# Nanobody mutants against a Leptospira response regulatory domain

The nanobody covers a surface formed by two helices and the strand between them on its target, a response regulatory domain-containing protein from Leptospira. All structures and changes in binding described here are predictions, not measurements.

Target sequence: MNFWLIDDDTIYIMIAKRFLAKDGRTKKLRDFQDGEVALKQLQTLSTNSEELPDAILLDINMPFMDGWQFLDEFKKIQGGLAKKITIFMVSSSVDERDIVKANSFPEVKGYLSKPLTQDHIQRLYNDLT

Starting nanobody: EVQLVESGGGLVQPGGSLRLSCAASGFSVSDYSMHWVRQAPGKGLEWIGRISSEGELDYAPSLKSLVTISRDNSKNTLYLQMNSLRAEDTATYYCVRLDVYTGGYWNAHWGQGTTVTVSS

Predicted complex (target, then binder):
């Protein structure tokens, strides 16, 4: 599994990469602190299934392009990508309205609170396989 | 198997009232946070409100005086009462069960929706 982390919180990224890298099923990890940069990379890699992510951990609260804006733009490009990409939303706060909204997007499989835990890794892989 | 089936939609005149039902199977509605949401044609999703597993009610501020959420645990059914219906209430209405996992992981189950048309 290839994972992308789209989050401006460098501490979260460091911890999340550690937990994901411990699982032998994790193949490649990339991180982006800017959702617009990540979207451009998805389009650049659109026919390259080896380099495209299988899953994205997407933070809601980011400067410039927030997680909701990312989802709206991702919907427009996903049909042209070489493989299906699963999204997990990430937030430091729990708001059931946001959880319901996130799960209204077909590509969103789950919603996680920060920080990332080992239980989260097991559930991410259960929902991906 | 978890299933949510909304019903009670249809054509209603402005100023009218309507009660929607969400029949649940495979789980008990009293064990979960249950939500109503709607989507008007060509519009984004609008959250209506929820009833928590403890029975706590929360509503969108703009709808609070117009809607009531309730459940009947003996029938395993969630309800949405809507009053003073207007053309802007025309939408597909969905019930949603939040799935809560230990350690701060959530996903959700959605019904297929029931359509309400408010037309004079």
């Amino acid at each position: 599994m290839n994972f992308w982390l789209i989050d401006d919180d460098t501490i979260y990224i460091m911890i999340a990469k550690r937990f994901l890298a411990k699982d032998g099923r994790t193949k490649k990890l990339r991180d982006f602190q800017d959702g617009e940069v990540a979207l451009k990379q998805l389009q650049t890699l659109s026919t390259n299934s080896e380099e495209l992510p299988d899953a994205i951990l997407l933070d809601i609260n980011m400067p410039f392009m927030d997680g909701w804006q990312f989802l709206d733009e991702f919907k427009k490009i996903q049909g042209g990508l070489a493989k299906k990409i699963t999204i997990f939303m990430v937030s430091s706060s729990v708001d059931e309205r946001d959880i319901v909204k996130a799960n209204s997007f077909p590509e969103v499989k789950g919603y996680l609170s920060k920080p990332l835990t080992q239980d989260h890794i097991q559930r991410l892989y259960n929902d991906l396989t | 198997e978890v299933q949510l089936v909304e019903s009670g939609g249809g054509l209603v005149q402005p100023g009218g009232s309507l009660r929607l039902s969400c029949a649940a199977s495979g789980f008990s509605v009293s064990d979960y946070s249950m939500h109503w949401v709607r989507q008007a044609p060509g519009k984004g999703l609008e959250w209506i409100g929820r009833i928590s597993s403890e029975g706590e009610l929360d509503y969108a501020p703009s709808l609070k005086s117009l809607v009531t959420i309730s459940r009947d645990n003996s029938k395993n059914t969630l309800y949405l009462q809507m009053n003073s219906l207007r053309a802007e209430d025309t939408a597909t209405y969905y019930c949603v069960r939040l799935d809560v996992y230990t350690g701060g992981y959530w996903n959700a189950h959605w019904g297929q929706g029931t359509t309400v048309t408010v037309s004079s």

Residues are numbered sequentially along each chain, not by an antibody scheme. On one helix, target Glu96 meets binder Ser33, His35 and Arg50. The binder's CDR3 pairs its backbone with target Tyr111 and Ser113 in the strand, and reaches target His120, Arg123 and Asp127 on the other helix. Each mutant is compared with the parent sequence, meaning the best design up to that point.

## The target strand and its flanks

The p.Trp106Tyr mutant scores far above the starting nanobody and becomes the parent sequence. Like tryptophan, this CDR3 tyrosine lies against target Val94, Ile99 and Tyr111 and shares a backbone hydrogen bond with Tyr111. It gives up contact with target Ser113, while binder Tyr105 gains contact with target Gly110. The smaller ring may let the loop settle better, though these shifts hardly explain so large a gain.

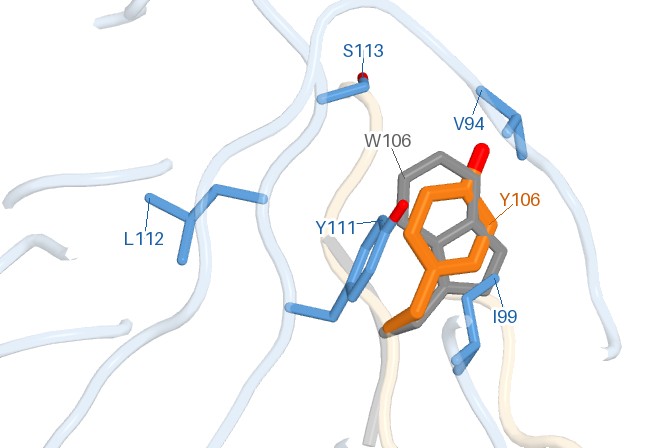
The p.Trp106Tyr site, with the old side chain in gray, the new one in orange, and target Val94, Ile99, Tyr111, Leu112 and Ser113 in blue. Each close-up shows one of several predicted models, with close polar atoms joined by dashes; the text follows the consensus of the predictions, so the two can differ.

With p.Leu98Ile, p.Tyr101Trp and p.Tyr106Asn together in CDR3, predicted affinity falls sharply. In the parent sequence, Leu98 rests on target Glu96 and Ile99, and Tyr101 on target Arg123. The mutant cannot be placed reliably, so its contacts are unknown. Losing the ring at 106 is one plausible cause.

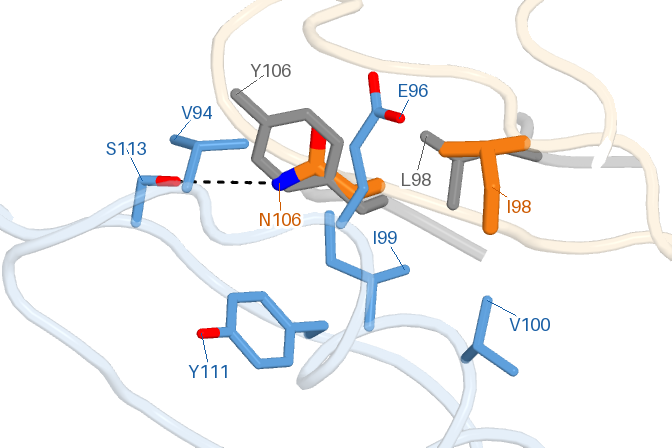
The p.Tyr106Asn and p.Leu98Ile sites, with target Val94, Glu96, Ile99 and Tyr111.

Combining p.Ser28Thr, p.Thr102Ser and p.Gly104Asn is computed to be unfavorable. Position 28 in CDR1 makes no lasting contact either way. In CDR3, the hydrogen bond from 102 to target Arg123 fades to a marginal contact. Asn104 keeps the backbone pairing with target Ser113 but loses glycine's other hydrogen bonds, to target Ser113 and His120. Either loss could contribute.

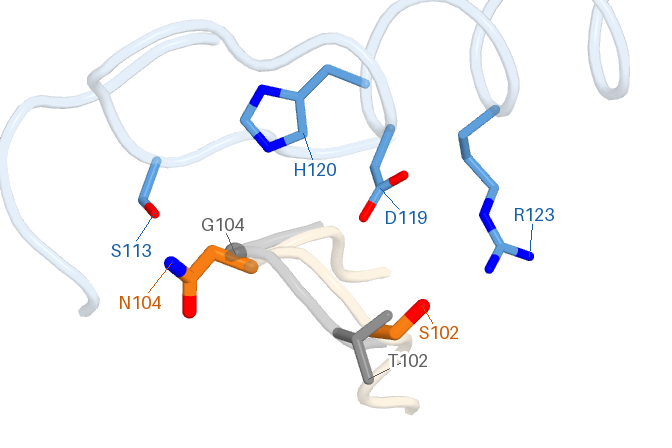
The p.Gly104Asn and p.Thr102Ser sites, with target Ser113, His120 and Arg123.

On its own, p.Leu98Tyr scores below the parent sequence. Tyrosine still touches target Glu96 and Ile99, but binder Thr102 loses its hydrogen bond to target Arg123, and binder Tyr105 leaves target His120. Extra bulk here seems to disturb the loop farther along.

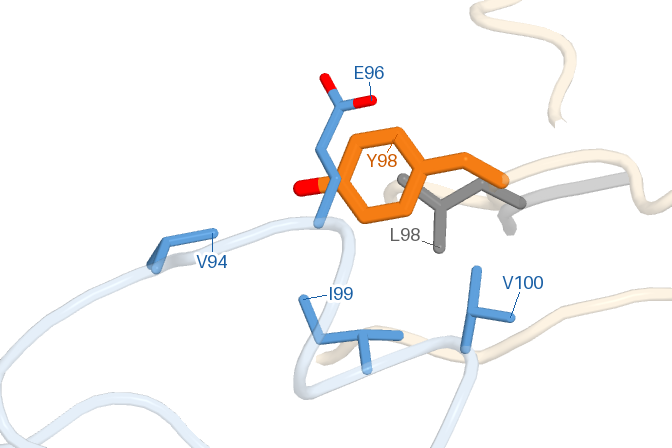
The p.Leu98Tyr site, with target Val94, Glu96, Ile99 and Val100.

## Around the target's His120–Asp127 helix

Predicted affinity holds level with p.Tyr101Phe, and the parent sequence stays. Either ring rests against target Arg123, which suggests that the hydroxyl adds little.

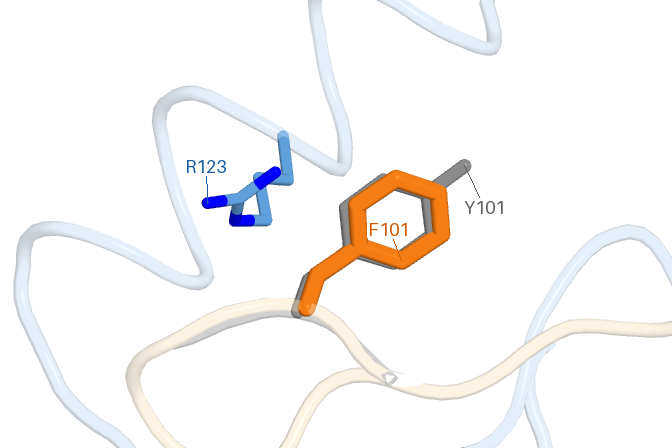
The p.Tyr101Phe site beside target Arg123.

A mutant carrying p.Asp99Ala, p.Gly104Asn and p.Asn107Lys scores far below the parent sequence. Binder position 99 has no stable contact before or after, and Asn104 again retains only the backbone pairing with target Ser113. Lys107 trades a hydrogen bond to the backbone of target Lys109 for a salt bridge with target Asp127, while binder Tyr105 loses target Gly110. A new salt bridge does not guarantee a net gain.

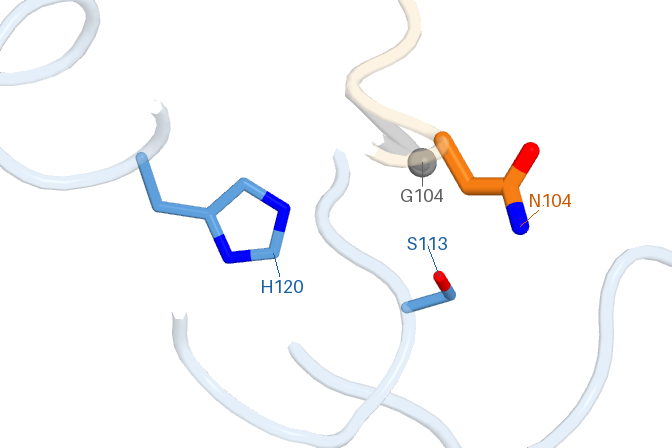
The p.Gly104Asn site, with target Ser113 and His120.

With p.Asn107Gln, predicted affinity rises, and the mutation is carried forward. Glutamine keeps the hydrogen bond to the backbone of target Lys109 and adds one to target Asp127. Its extra methylene probably lets the amide reach both partners, apparently outweighing the contacts that binder Tyr105 loses with target Gly110 and His120.

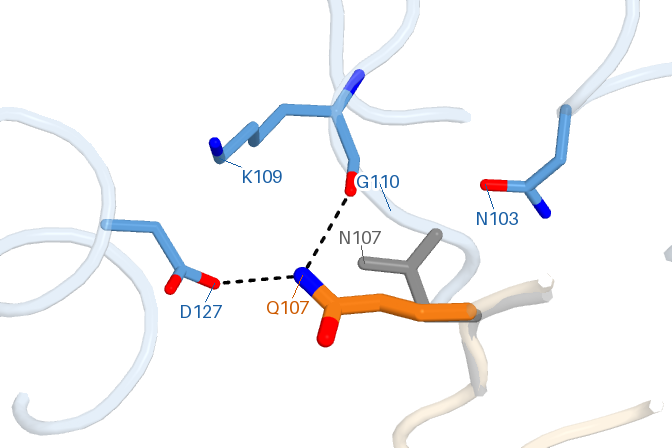
The p.Asn107Gln site, with target Asn103, Lys109, Gly110 and Asp127.

The CDR3 mutation p.Val100Thr is computed to be neutral and is not retained here. Neither of these similarly shaped side chains engages the target consistently.

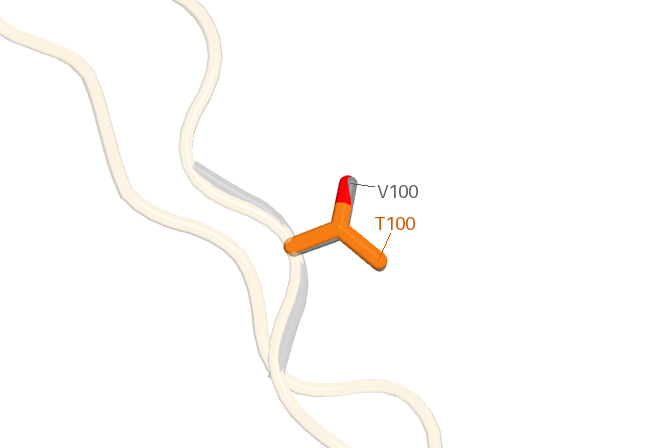
The p.Val100Thr site, with no target residue near enough to draw.

## The target's Glu96 helix and the adjoining strand

Together, p.His35Arg, p.Gly104Ser and p.Tyr105Ile are computed to be strongly unfavorable. In CDR1, His35 hydrogen-bonds to target Glu96 and touches target Val100; arginine instead forms a salt bridge with Glu96. Binder Ser33 and Leu98 lose that glutamate, and binder Val96 loses target Val100, although new contacts appear, including a hydrogen bond from binder Trp47 to Glu96. Ser104 stays bonded to target Ser113 and His120. Ile105 touches target His120 but lacks tyrosine's contact with target Phe88 and hydrogen bond to target Asp127. The cost may lie in the rearrangement around Glu96, the missing tyrosine, or both.

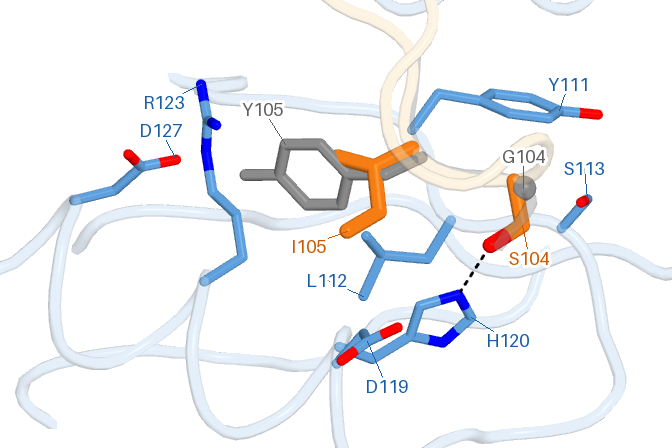
The p.Tyr105Ile and p.Gly104Ser sites, with target Leu112, Ser113, His120, Arg123 and Asp127.

The combination of p.Leu98Val, p.Asp99Thr and p.Val100Thr scores above the parent sequence and replaces it. Val98 preserves leucine's contacts with target Glu96 and Ile99, and neither threonine has a steady partner on the target. Binder Ala108 gains contact with target Ile99 and a backbone hydrogen bond to target Asn103. Binder Tyr105 regains target Gly110, while Gln107 loses its bond to target Asp127. The benefit may come from reseating the loop, and cannot be assigned to one mutation.

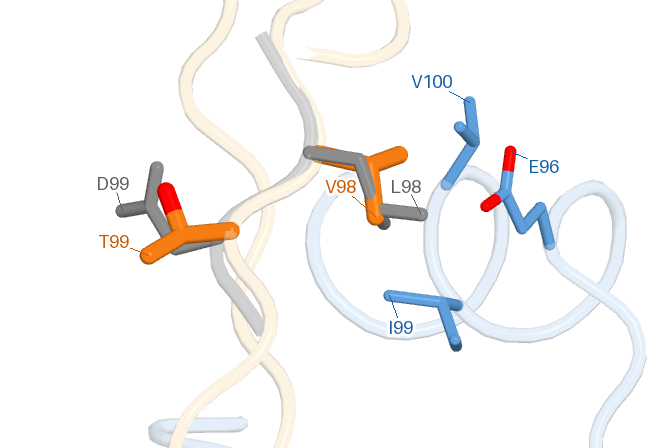
The p.Leu98Val and p.Asp99Thr sites, with target Glu96, Ile99 and Val100.

When p.His35Gly, p.Thr102Tyr and p.Tyr106Leu are combined, predicted affinity falls steeply. The mutations remove the histidine that bonds to target Glu96, enlarge a residue that only grazes target Arg123, and take away the ring lying against target Tyr111. No dependable model of the complex emerges to show which matters most.

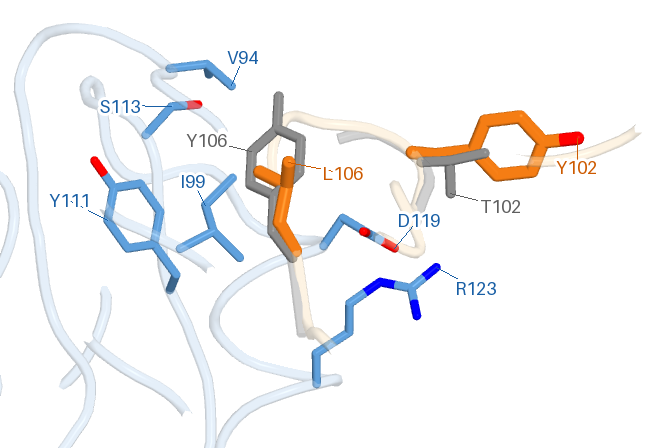
The p.Tyr106Leu and p.Thr102Tyr sites, with target Val94, Ile99, Tyr111 and Arg123.

## CDR3 between the helices

The p.Gly104Ile mutant scores far below the parent sequence. Isoleucine keeps glycine's hydrogen bonds and adds contact with target Asp119 and His120, but neighboring binder Gly103 loses its backbone bond to His120. A bulky, β-branched residue probably crowds or strains this part of the loop.

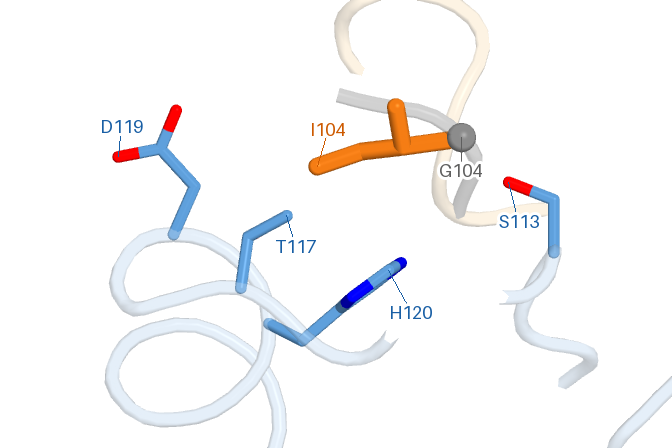
The p.Gly104Ile site, with target Ser113, Thr117, Asp119 and His120.

Introducing p.Val98Tyr, p.Tyr101Thr and p.Tyr105Trp is computed to be highly unfavorable. In the parent sequence, these positions span the site from target Glu96 to Arg123 and Asp127. The mutant's placement is too uncertain to assign contacts. Tyrosine at 98 is unfavorable alone in an earlier parent sequence and may contribute here too.

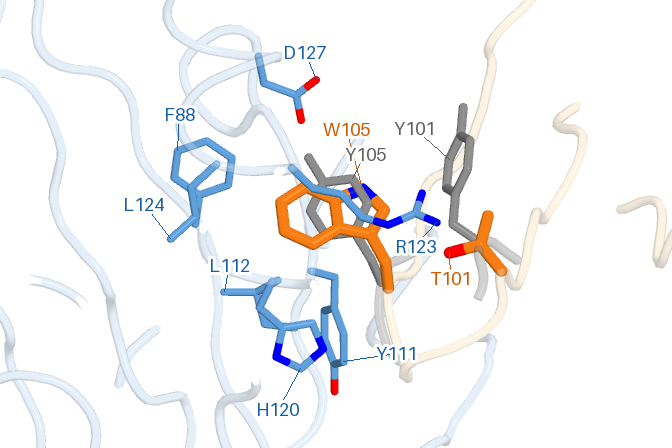
The p.Tyr105Trp and p.Tyr101Thr sites, with target Phe88, Leu112, Arg123 and Asp127.

With p.Ala108Tyr, predicted affinity falls a long way. Alanine sits against target Ile99 and Asn103, with its backbone bonded to Asn103. The mutant yields no trustworthy bound arrangement, and a likely reason is that the ring cannot fit where the methyl group does.

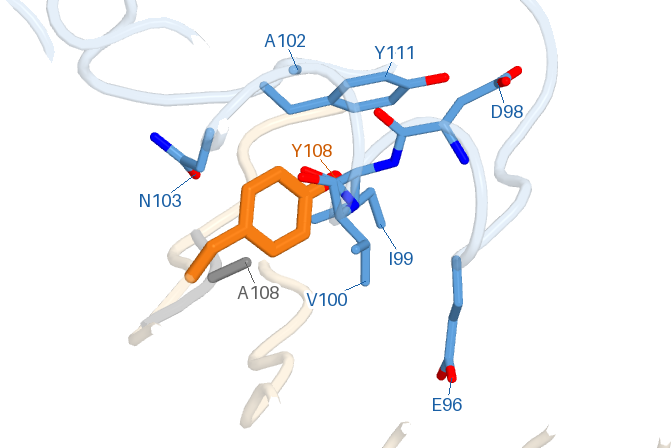
The p.Ala108Tyr mutant laid onto the pose of the parent sequence, with target Ile99, Val100, Asn103 and Tyr111.

Taken alone, p.Gly104Ser scores about level with the parent sequence, which keeps glycine. Serine preserves the backbone pairing and remains hydrogen-bonded to target Ser113 and His120. A small side chain thus seems acceptable, pointing to p.His35Arg or p.Tyr105Ile as the likelier cost in the earlier combination.

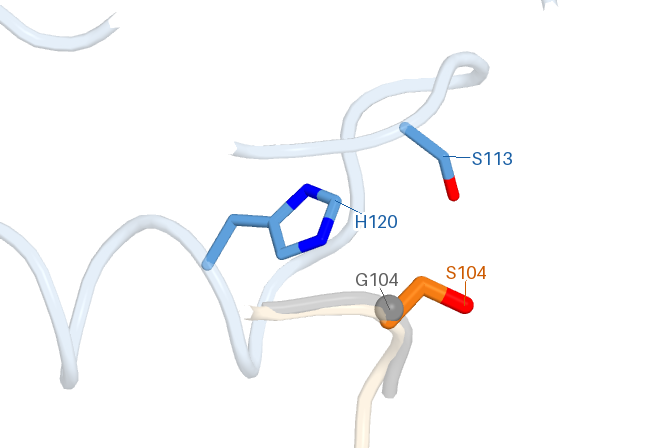
The p.Gly104Ser site, with target Ser113 and His120.

The aromatic exchanges p.Tyr101Phe, p.Tyr105Trp and p.Tyr106Phe together score below the parent sequence. Both phenylalanines keep the contacts of the tyrosines they replace. Trp105 picks up target His120 and Leu124 but loses target Gly110 and the hydrogen bond to target Asp127. That makes position 105 the likeliest cause, although no mutant isolates it.

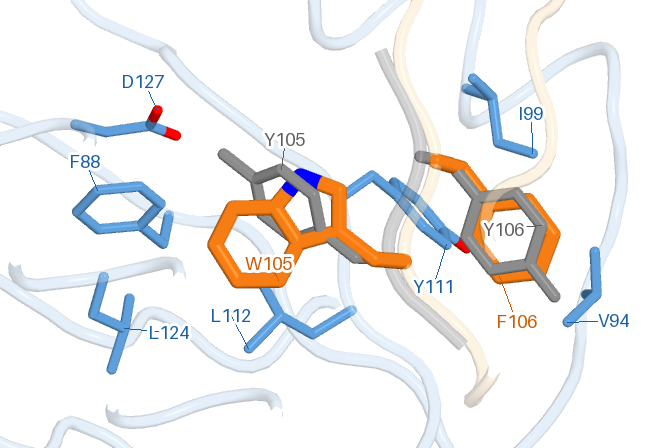
The p.Tyr105Trp and p.Tyr106Phe sites, with target Phe88, Tyr111, Leu112, Leu124 and Asp127.

For p.Thr102Ser, predicted affinity is essentially unchanged, and threonine stays. Its glancing contact with target Arg123 disappears with serine, at no apparent cost.

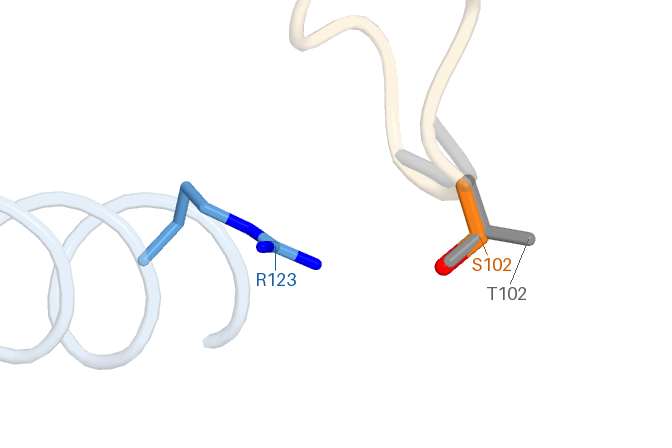
The p.Thr102Ser site, with target Arg123.

## The whole interface

The best design carries p.Leu98Val, p.Asp99Thr, p.Val100Thr, p.Trp106Tyr and p.Asn107Gln. It scores far above the starting nanobody, and its interface is modelled with confidence.

Its sequence is: EVQLVESGGGLVQPGGSLRLSCAASGFSVSDYSMHWVRQAPGKGLEWIGRISSEGELDYAPSLKSLVTISRDNSKNTLYLQMNSLRAEDTATYYCVRVTTYTGGYYQAHWGQGTTVTVSS

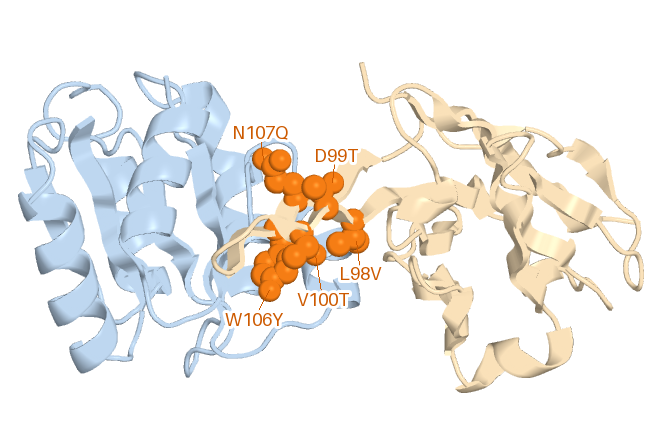
The final complex, with the target in pale blue, the binder in pale orange, and side chains that differ from the start as orange spheres.

The predictions favor a CDR3 that pairs its backbone with the target strand through binder positions 104 and 106. Position 104 suits glycine or serine, and 106 prefers tyrosine to tryptophan against target Val94, Ile99 and Tyr111. Between them, Tyr105 offers a ring to target Phe88 and Leu112 and a hydrogen bond to target Asp127. Glutamine is preferred to asparagine at 107, and either tyrosine or phenylalanine serves at 101.

Around target Glu96, the favored designs retain binder Ser33, His35 and Arg50, with a modest aliphatic residue at 98 and alanine at 108. Binder positions 100 and 102 tolerate conservative mutations. The predictions argue against bulk at binder positions 98, 104 and 108, and suggest caution whenever a new contact or salt bridge comes at the expense of existing hydrogen bonds.